# Nanobody edits against a HEPN domain protein

The target was a HEPN domain-containing protein from Candidatus Bathyarchaeota archaeon.

Target sequence: MAINEKLFKALESATHYLKEVISTLNVDFKDFEYAVWHLAADLEYALLLFSLLLGEHDASSWRPNSVGNMDLSKTIDSIRDLLDRSIKALAVGNKLDAYKFAYMARHHVFIIQEDISKRKKQEVGKK

Starting nanobody, numbered sequentially: QVQLVESGGGLVQTGGSLRLSCAASGRTSSIYAIGWFRQAPGKEREFVSSIIVRLGYTFYANSVKGRFTISRDNAKNTVYLQMNSLKAEDTAVYYCAALLDVLPPVDDPNGYDYWGQGTQVTVSS

Co-folded model of the target and the binder:
Amino acid sequence: MAINEKLFKALESATHYLKEVISTLNVDFKDFEYAVWHLAADLEYALLLFSLLLGEHDASSWRPNSVGNMDLSKTIDSIRDLLDRSIKALAVGNKLDAYKFAYMARHHVFIIQEDISKRKKQEVGKK
Amino acid sequence: QVQLVESGGGLVQTGGSLRLSCAASGRTSSIYAIGWFRQAPGKEREFVSSIIVRLGYTFYANSVKGRFTISRDNAKNTVYLQMNSLKAEDTAVYYCAALLDVLPPVDDPNGYDYWGQGTQVTVSS
């Protein structure tokens, strides 16, 4: 089993959970949180596989400039674009570009995870 | 085992259009990508377009971007190549091919596992 096959399967699974993130946004918070968790896990696994394939890289320049009260819809759009670009780069053999775009996508998912955490703390505080 | 059958080739004037079809049969669930390649007399086979079957991502050679469109009918296991604004340089035998392994690049003919018999496209002025 080649690392490339595992990598594509991880990105394909991430695409599936991203669709679930989109469909559950503002519909069902539990399902949204579950989909975000899986999307994050798939991207983390993909990044591990990229690092095994390519070795260490200085990813500091790949981090997006984010702000604390991000528009979730715009953040999700960015994740979709970056994931699309990662898969397309991988398909034509541009592994470093594929790694960069997946890394950036994972970082945007972190922004959503922080928003989920804040919303859960606010709900507990209101009891 | 995968079988591929191309159709839709023919003679067309410069500026015209053709739609090629690639019907896949056999173990089609194992197909990662379908690609279109073409070969003119005395030339090497060259990449035209490809699609990652399950995800729908598409790829095009620079020489055909904006003129050719690849698409898929999931229900019929058929991939299409819509060719618009045809030029004399597009004259070739067009082949569809199936790629089962993720490792080879989708634009590399040497990585493709199964090939159709080809369909002739001739563009006359």

All structures and binding outcomes described here were computed, and none was measured.

1. The first mutant had isoleucine in place of Leu55, a CDR2 residue that lay against the target's Glu12 and Ile87. It came out far behind the starting design in the prediction. No reliable binding pose emerged. Since the two side chains are equal in size, the site probably depended on shape, with isoleucine branching too near the backbone.

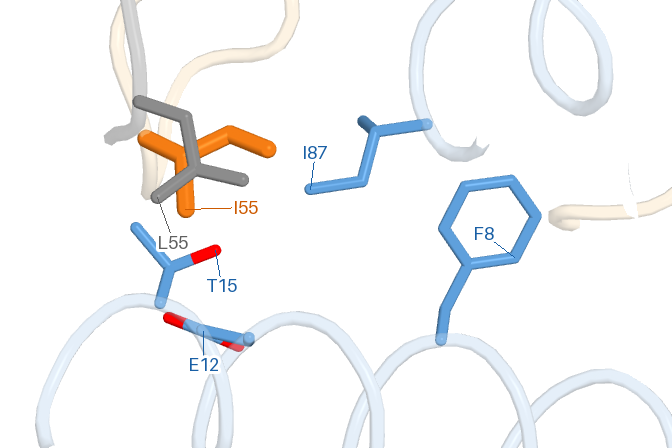
Isoleucine (orange) in place of Leu55 (gray), with target residues Phe8, Glu12, Thr15 and Ile87 in blue. Throughout, dashed lines are the polar contacts of just the one model drawn; the text follows the consensus of the predictions, so the two can differ.

2. This mutant combined isoleucine in place of Tyr57, leucine in place of Phe59 and asparagine in place of Pro105. In CDR2, Tyr57 had hydrogen-bonded to target Asp84 and rested on Ile87 and Lys88, while Phe59 covered target Lys88, Ala91 and Val92. Pro105 in CDR3 also met Val92. The set was predicted to be very harmful. The binder's placement became uncertain, perhaps because smaller side chains could not cover the helix as the aromatic rings had.

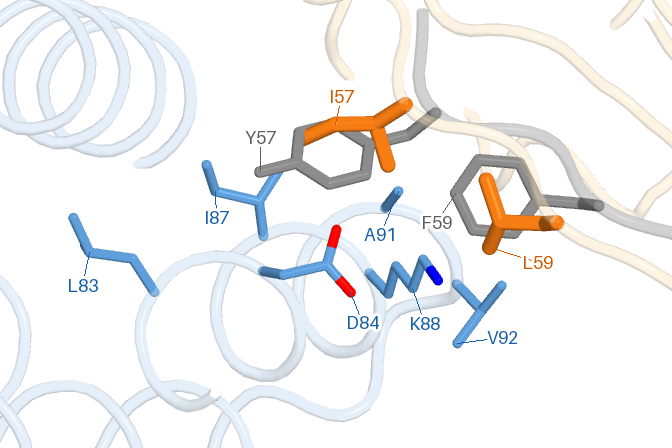
Isoleucine in place of Tyr57 and leucine in place of Phe59, near target Asp84, Ile87, Lys88, Ala91 and Val92.

3. Asparagine in place of Tyr57 removed the ring that spanned target Asp84, Ile87 and Lys88. The prediction put this mutant far behind the incumbent, with no dependable pose. Asparagine can form hydrogen bonds, but it likely lacked tyrosine's reach and packing surface.

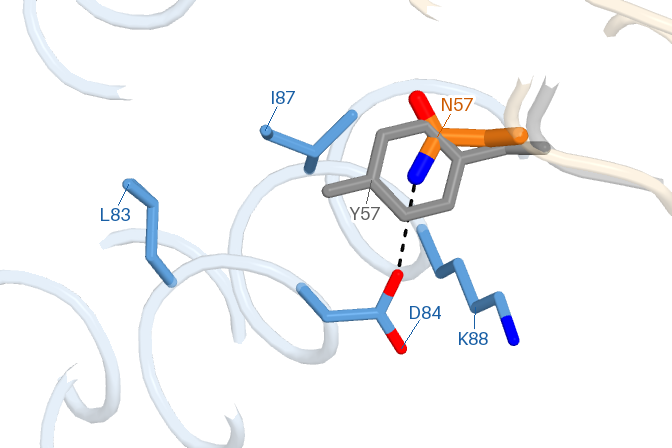
Asparagine in place of Tyr57, beside target Asp84, Ile87 and Lys88.

4. Leucine went in place of Tyr32, a CDR1 neighbor of target Phe8, and tyrosine in place of Thr58, which grazed target Lys88 from CDR2. The pair was predicted to be harmful. Leu32 still met Phe8 and binder Leu55 gained target Thr15, but Tyr58 found no lasting partner. Losing an aromatic pairing with Phe8 may have contributed.

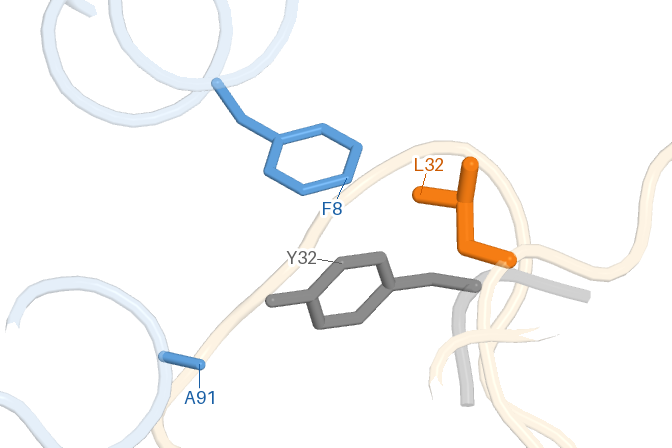
Leucine in place of Tyr32, with target Phe8 and Ala91.

5. Phenylalanine in place of Tyr32 took a hydroxyl from the ring beside target Phe8, and tyrosine in place of Phe59 added one to the ring over target Lys88, Ala91 and Val92. The mutant fell far behind in the prediction. It had no trustworthy pose to show which of these conservative edits mattered.

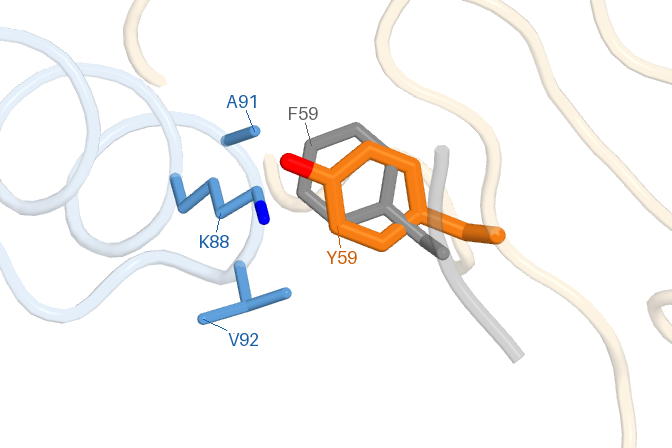
Tyrosine in place of Phe59, by target Lys88, Ala91 and Val92.

6. The edits were valine in place of Ile34 in CDR1 and, in CDR3, alanine in place of Val102 and glutamine in place of Asp107. Only Val102 had made steady contact, with target Phe8. The mutant came out ahead in the prediction and became the incumbent. Ala102 kept Phe8, while Gln107 lay against target Val92 and hydrogen-bonded to its backbone. Glutamine is longer than aspartate and can donate a hydrogen bond, which plausibly helped, although no edit was tested alone.

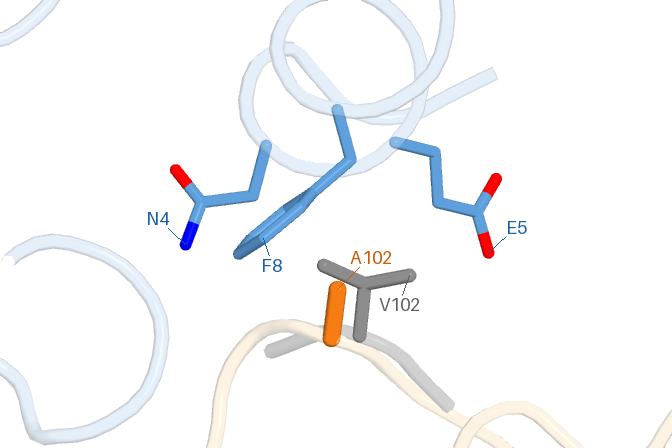
Alanine in place of Val102, near target Asn4, Glu5 and Phe8.

7. Proline in place of Tyr57 came with glycine in place of Ala102. The tyrosine had engaged target Asp84, Ile87 and Lys88, and the alanine target Phe8. Together the edits were predicted to be severely harmful, and no clear complex formed. Both removed packing surface, and they may also have distorted CDR2 and loosened CDR3.

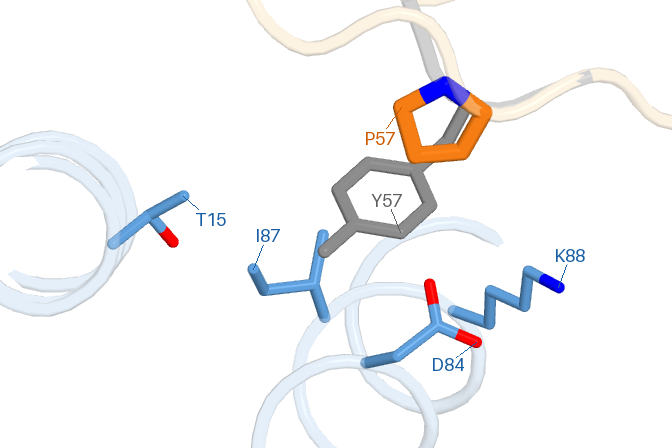
Proline in place of Tyr57, with target Thr15, Asp84, Ile87 and Lys88.

8. This mutant carried aspartate in place of Ile52 in CDR2, isoleucine in place of Leu55 and arginine in place of Ala102. On the target, the first position had brushed Ala91, the second met Glu12 and Ile87, and the third met Phe8. It landed far behind in the prediction, without a credible pose. Ile55 had been damaging alone, and charges facing nonpolar residues probably added to the cost.

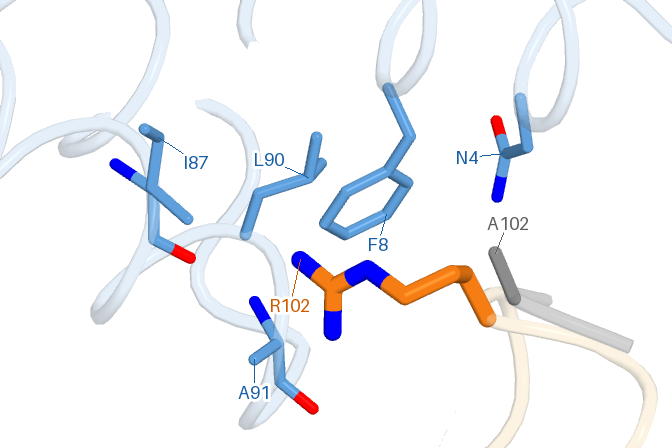
Arginine in place of Ala102, overlaid on the earlier design's pose, with target Asn4, Phe8, Ile87, Leu90 and Ala91.

9. Lysine in place of Tyr32, isoleucine in place of Leu55 and proline in place of Leu103 altered all three CDRs. Their target partners had been, respectively, Phe8, Glu12 with Ile87, and Asn4. The combination was predicted to be very harmful. The pose was unresolved, and Ile55 might have sufficed for that, so little could be learned about the other edits.

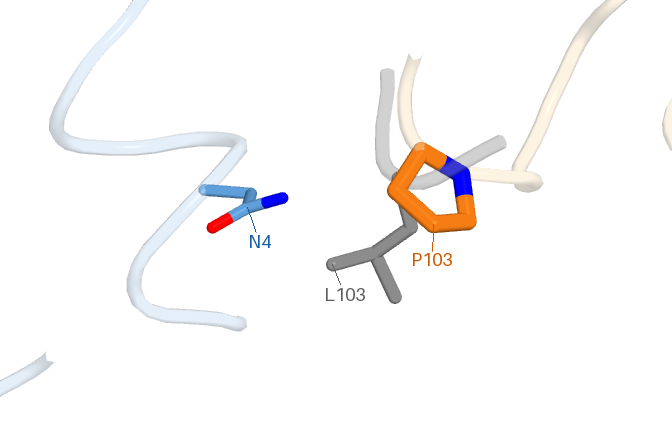
Proline in place of Leu103, overlaid on the earlier design's pose, beside target Asn4.

10. Next came leucine in place of Tyr32, leucine in place of Tyr57 and tyrosine in place of Pro104. Tyr32 had met target Phe8, Tyr57 had spanned target Asp84, Ile87 and Lys88, and Pro104 in CDR3 had skimmed target Ala91. The prediction left the mutant far behind. Leu57 kept Ile87 and Lys88 but lost Asp84, Leu32 only grazed target Glu12, and Tyr104 still skimmed Ala91. The binder gained target Glu5 through Ala102 and Gly93 through Pro105, while its Leu103 lost target Asn4. These additions apparently could not replace the tyrosines' contacts.

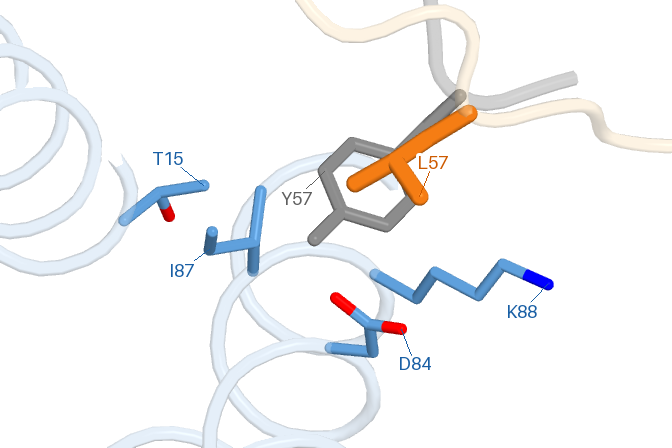
Leucine in place of Tyr57, near target Thr15, Asp84, Ile87 and Lys88.

11. Tyrosine was put in place of Leu55, which sat against target Glu12 and Ile87, and arginine in place of Pro104, which hardly reached target Ala91. This was predicted to be highly harmful. No convincing pose was found, possibly because the ring was too bulky for leucine's site, though the arginine could not be ruled out.

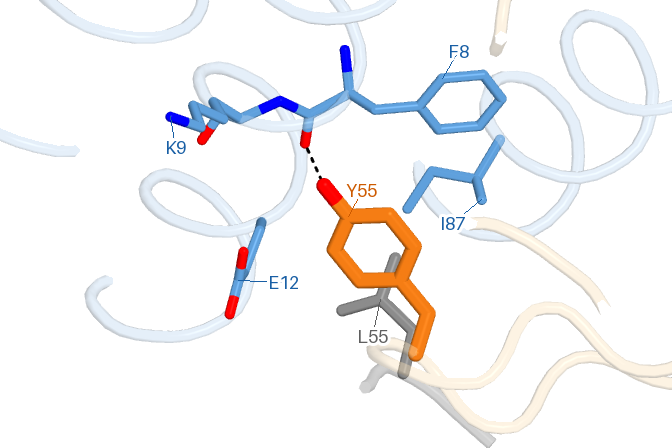
Tyrosine in place of Leu55, among target Phe8, Lys9, Glu12 and Ile87.

12. The mutant had methionine in place of Tyr32, lysine in place of Tyr57 and isoleucine in place of Leu103. The old residues had touched, in turn, target Phe8, the helix face bearing Asp84, Ile87 and Lys88, and Asn4. It finished far behind in the prediction and could not be placed reliably. Lost aromatic packing and a positive charge near target Lys88 were both possible causes.

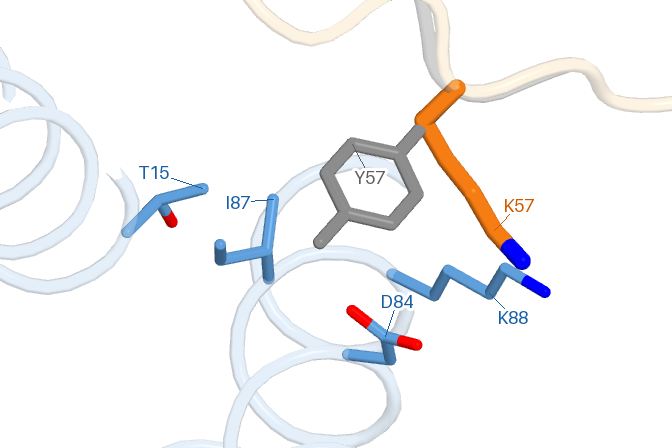
Lysine in place of Tyr57, overlaid on the earlier design's pose, with target Thr15, Asp84, Ile87 and Lys88.

13. Methionine in place of Tyr32 was joined by glutamate in place of Phe59 and asparagine in place of Leu103. Tyr32 had contacted target Phe8, Leu103 target Asn4, and Phe59 target Lys88, Ala91 and Val92. The edits were predicted to be strongly harmful, leaving the pose in doubt. Glutamate could in principle pair with Lys88, but it likely suited the nonpolar Ala91 and Val92 poorly.

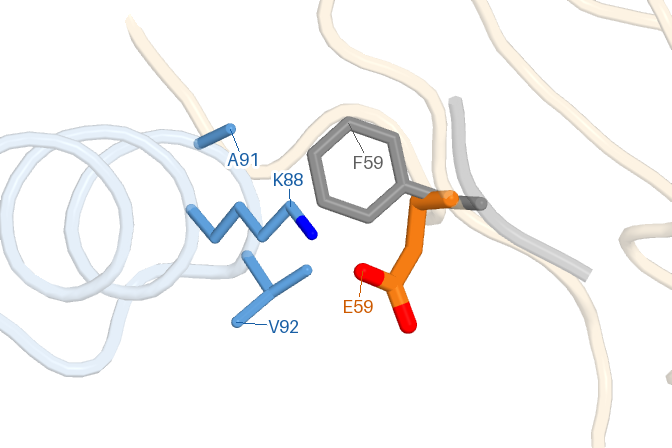
Glutamate in place of Phe59, beside target Lys88, Ala91 and Val92.

14. Leucine went in place of Ile52, which lightly touched target Ala91, and valine in place of Ala102, restoring the original residue beside target Phe8. The pair was predicted to be helpful and was carried forward. Leu52 now settled against Ala91, and Val102 kept Phe8. Binder Arg54 reached Phe8 too, and Pro105 reached target Gly93. Binder Asp101 hydrogen-bonded to target Asn4 and no longer sat near the like charge of target Glu5. The loops seemed to fit more closely, though neither edit could be credited separately.

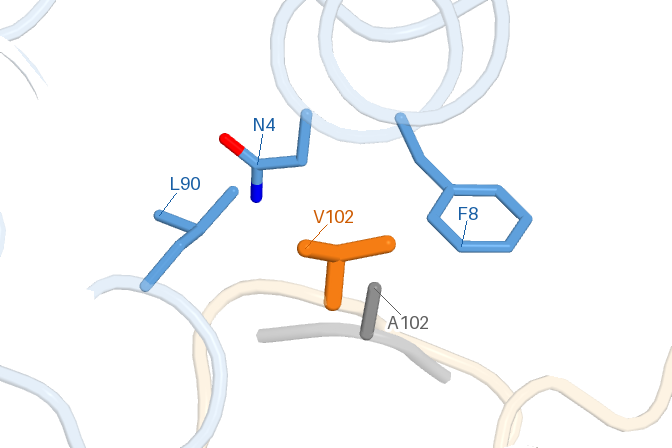
Valine in place of Ala102, with target Asn4, Phe8 and Leu90.

15. Lysine in place of Pro104 changed a CDR3 residue that only brushed target Ala91. In the prediction this mutant came out ahead, making it the new incumbent. Lys104 touched Ala91 just as faintly, so the contacts did not explain the gain.

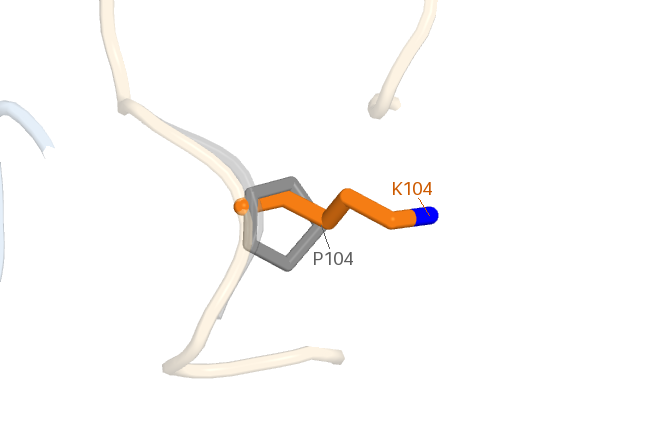
Lysine in place of Pro104, with no target residue near enough to draw.

16. Methionine in place of Tyr32 exchanged the ring beside target Phe8 for a flexible chain. The edit was predicted to be very harmful. Met32 still lay against Phe8, but binder Val102 lost target Asn4. Touching Phe8 was apparently not enough, and the tyrosine may also have helped position CDR3.

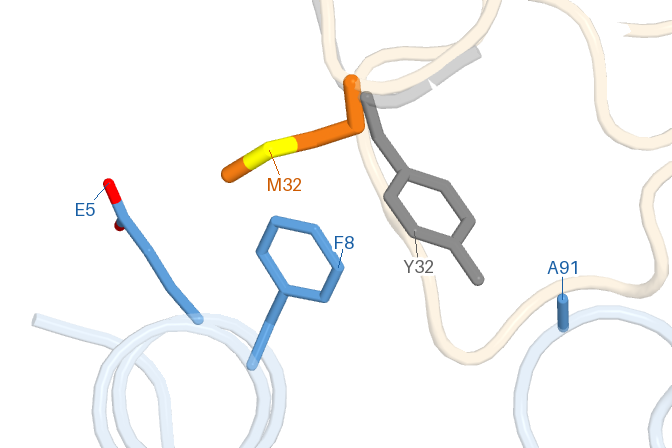
Methionine in place of Tyr32, near target Glu5, Phe8 and Ala91.

The best design was mutant 15, which came out far ahead of the start in the prediction and had a confidently modelled interface. It retained valine in place of Ile34, leucine in place of Ile52, lysine in place of Pro104 and glutamine in place of Asp107.

Final sequence: QVQLVESGGGLVQTGGSLRLSCAASGRTSSIYAVGWFRQAPGKEREFVSSILVRLGYTFYANSVKGRFTISRDNAKNTVYLQMNSLKAEDTAVYYCAALLDVLKPVQDPNGYDYWGQGTQVTVSS

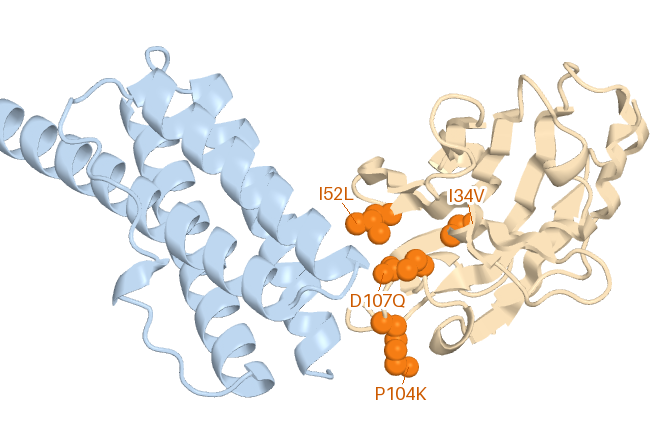
The whole final complex, with the target pale blue, the binder pale orange and side chains that differ from the start as orange spheres.

The predictions favored a binder that closely covered the target's helical surface around Phe8 and from Asp84 to Val92. That meant aromatic residues at three binder positions: Tyr32 on Phe8, Tyr57 reaching Asp84 across Ile87 and Lys88, and Phe59 over Lys88, Ala91 and Val92. The binder's Leu52, Leu55, Val102, Leu103 and Pro105 supplied nonpolar packing. Polar links ran from binder Arg54 to target Glu12 as a salt bridge, and as hydrogen bonds from Asp101 to target Asn4, from the Val106 backbone to that of target Ala91, and from Gln107 to the backbone of target Val92.

The clearest things to avoid, each predicted to be very harmful alone, were isoleucine at binder position 55, asparagine at 57 and methionine at 32. Charged residues at packing positions were also disfavored, though tested only in combination. The predicted gains came in mutants that kept the aromatics and Leu55 while changing lightly engaged binder positions such as 52, 104 and 107.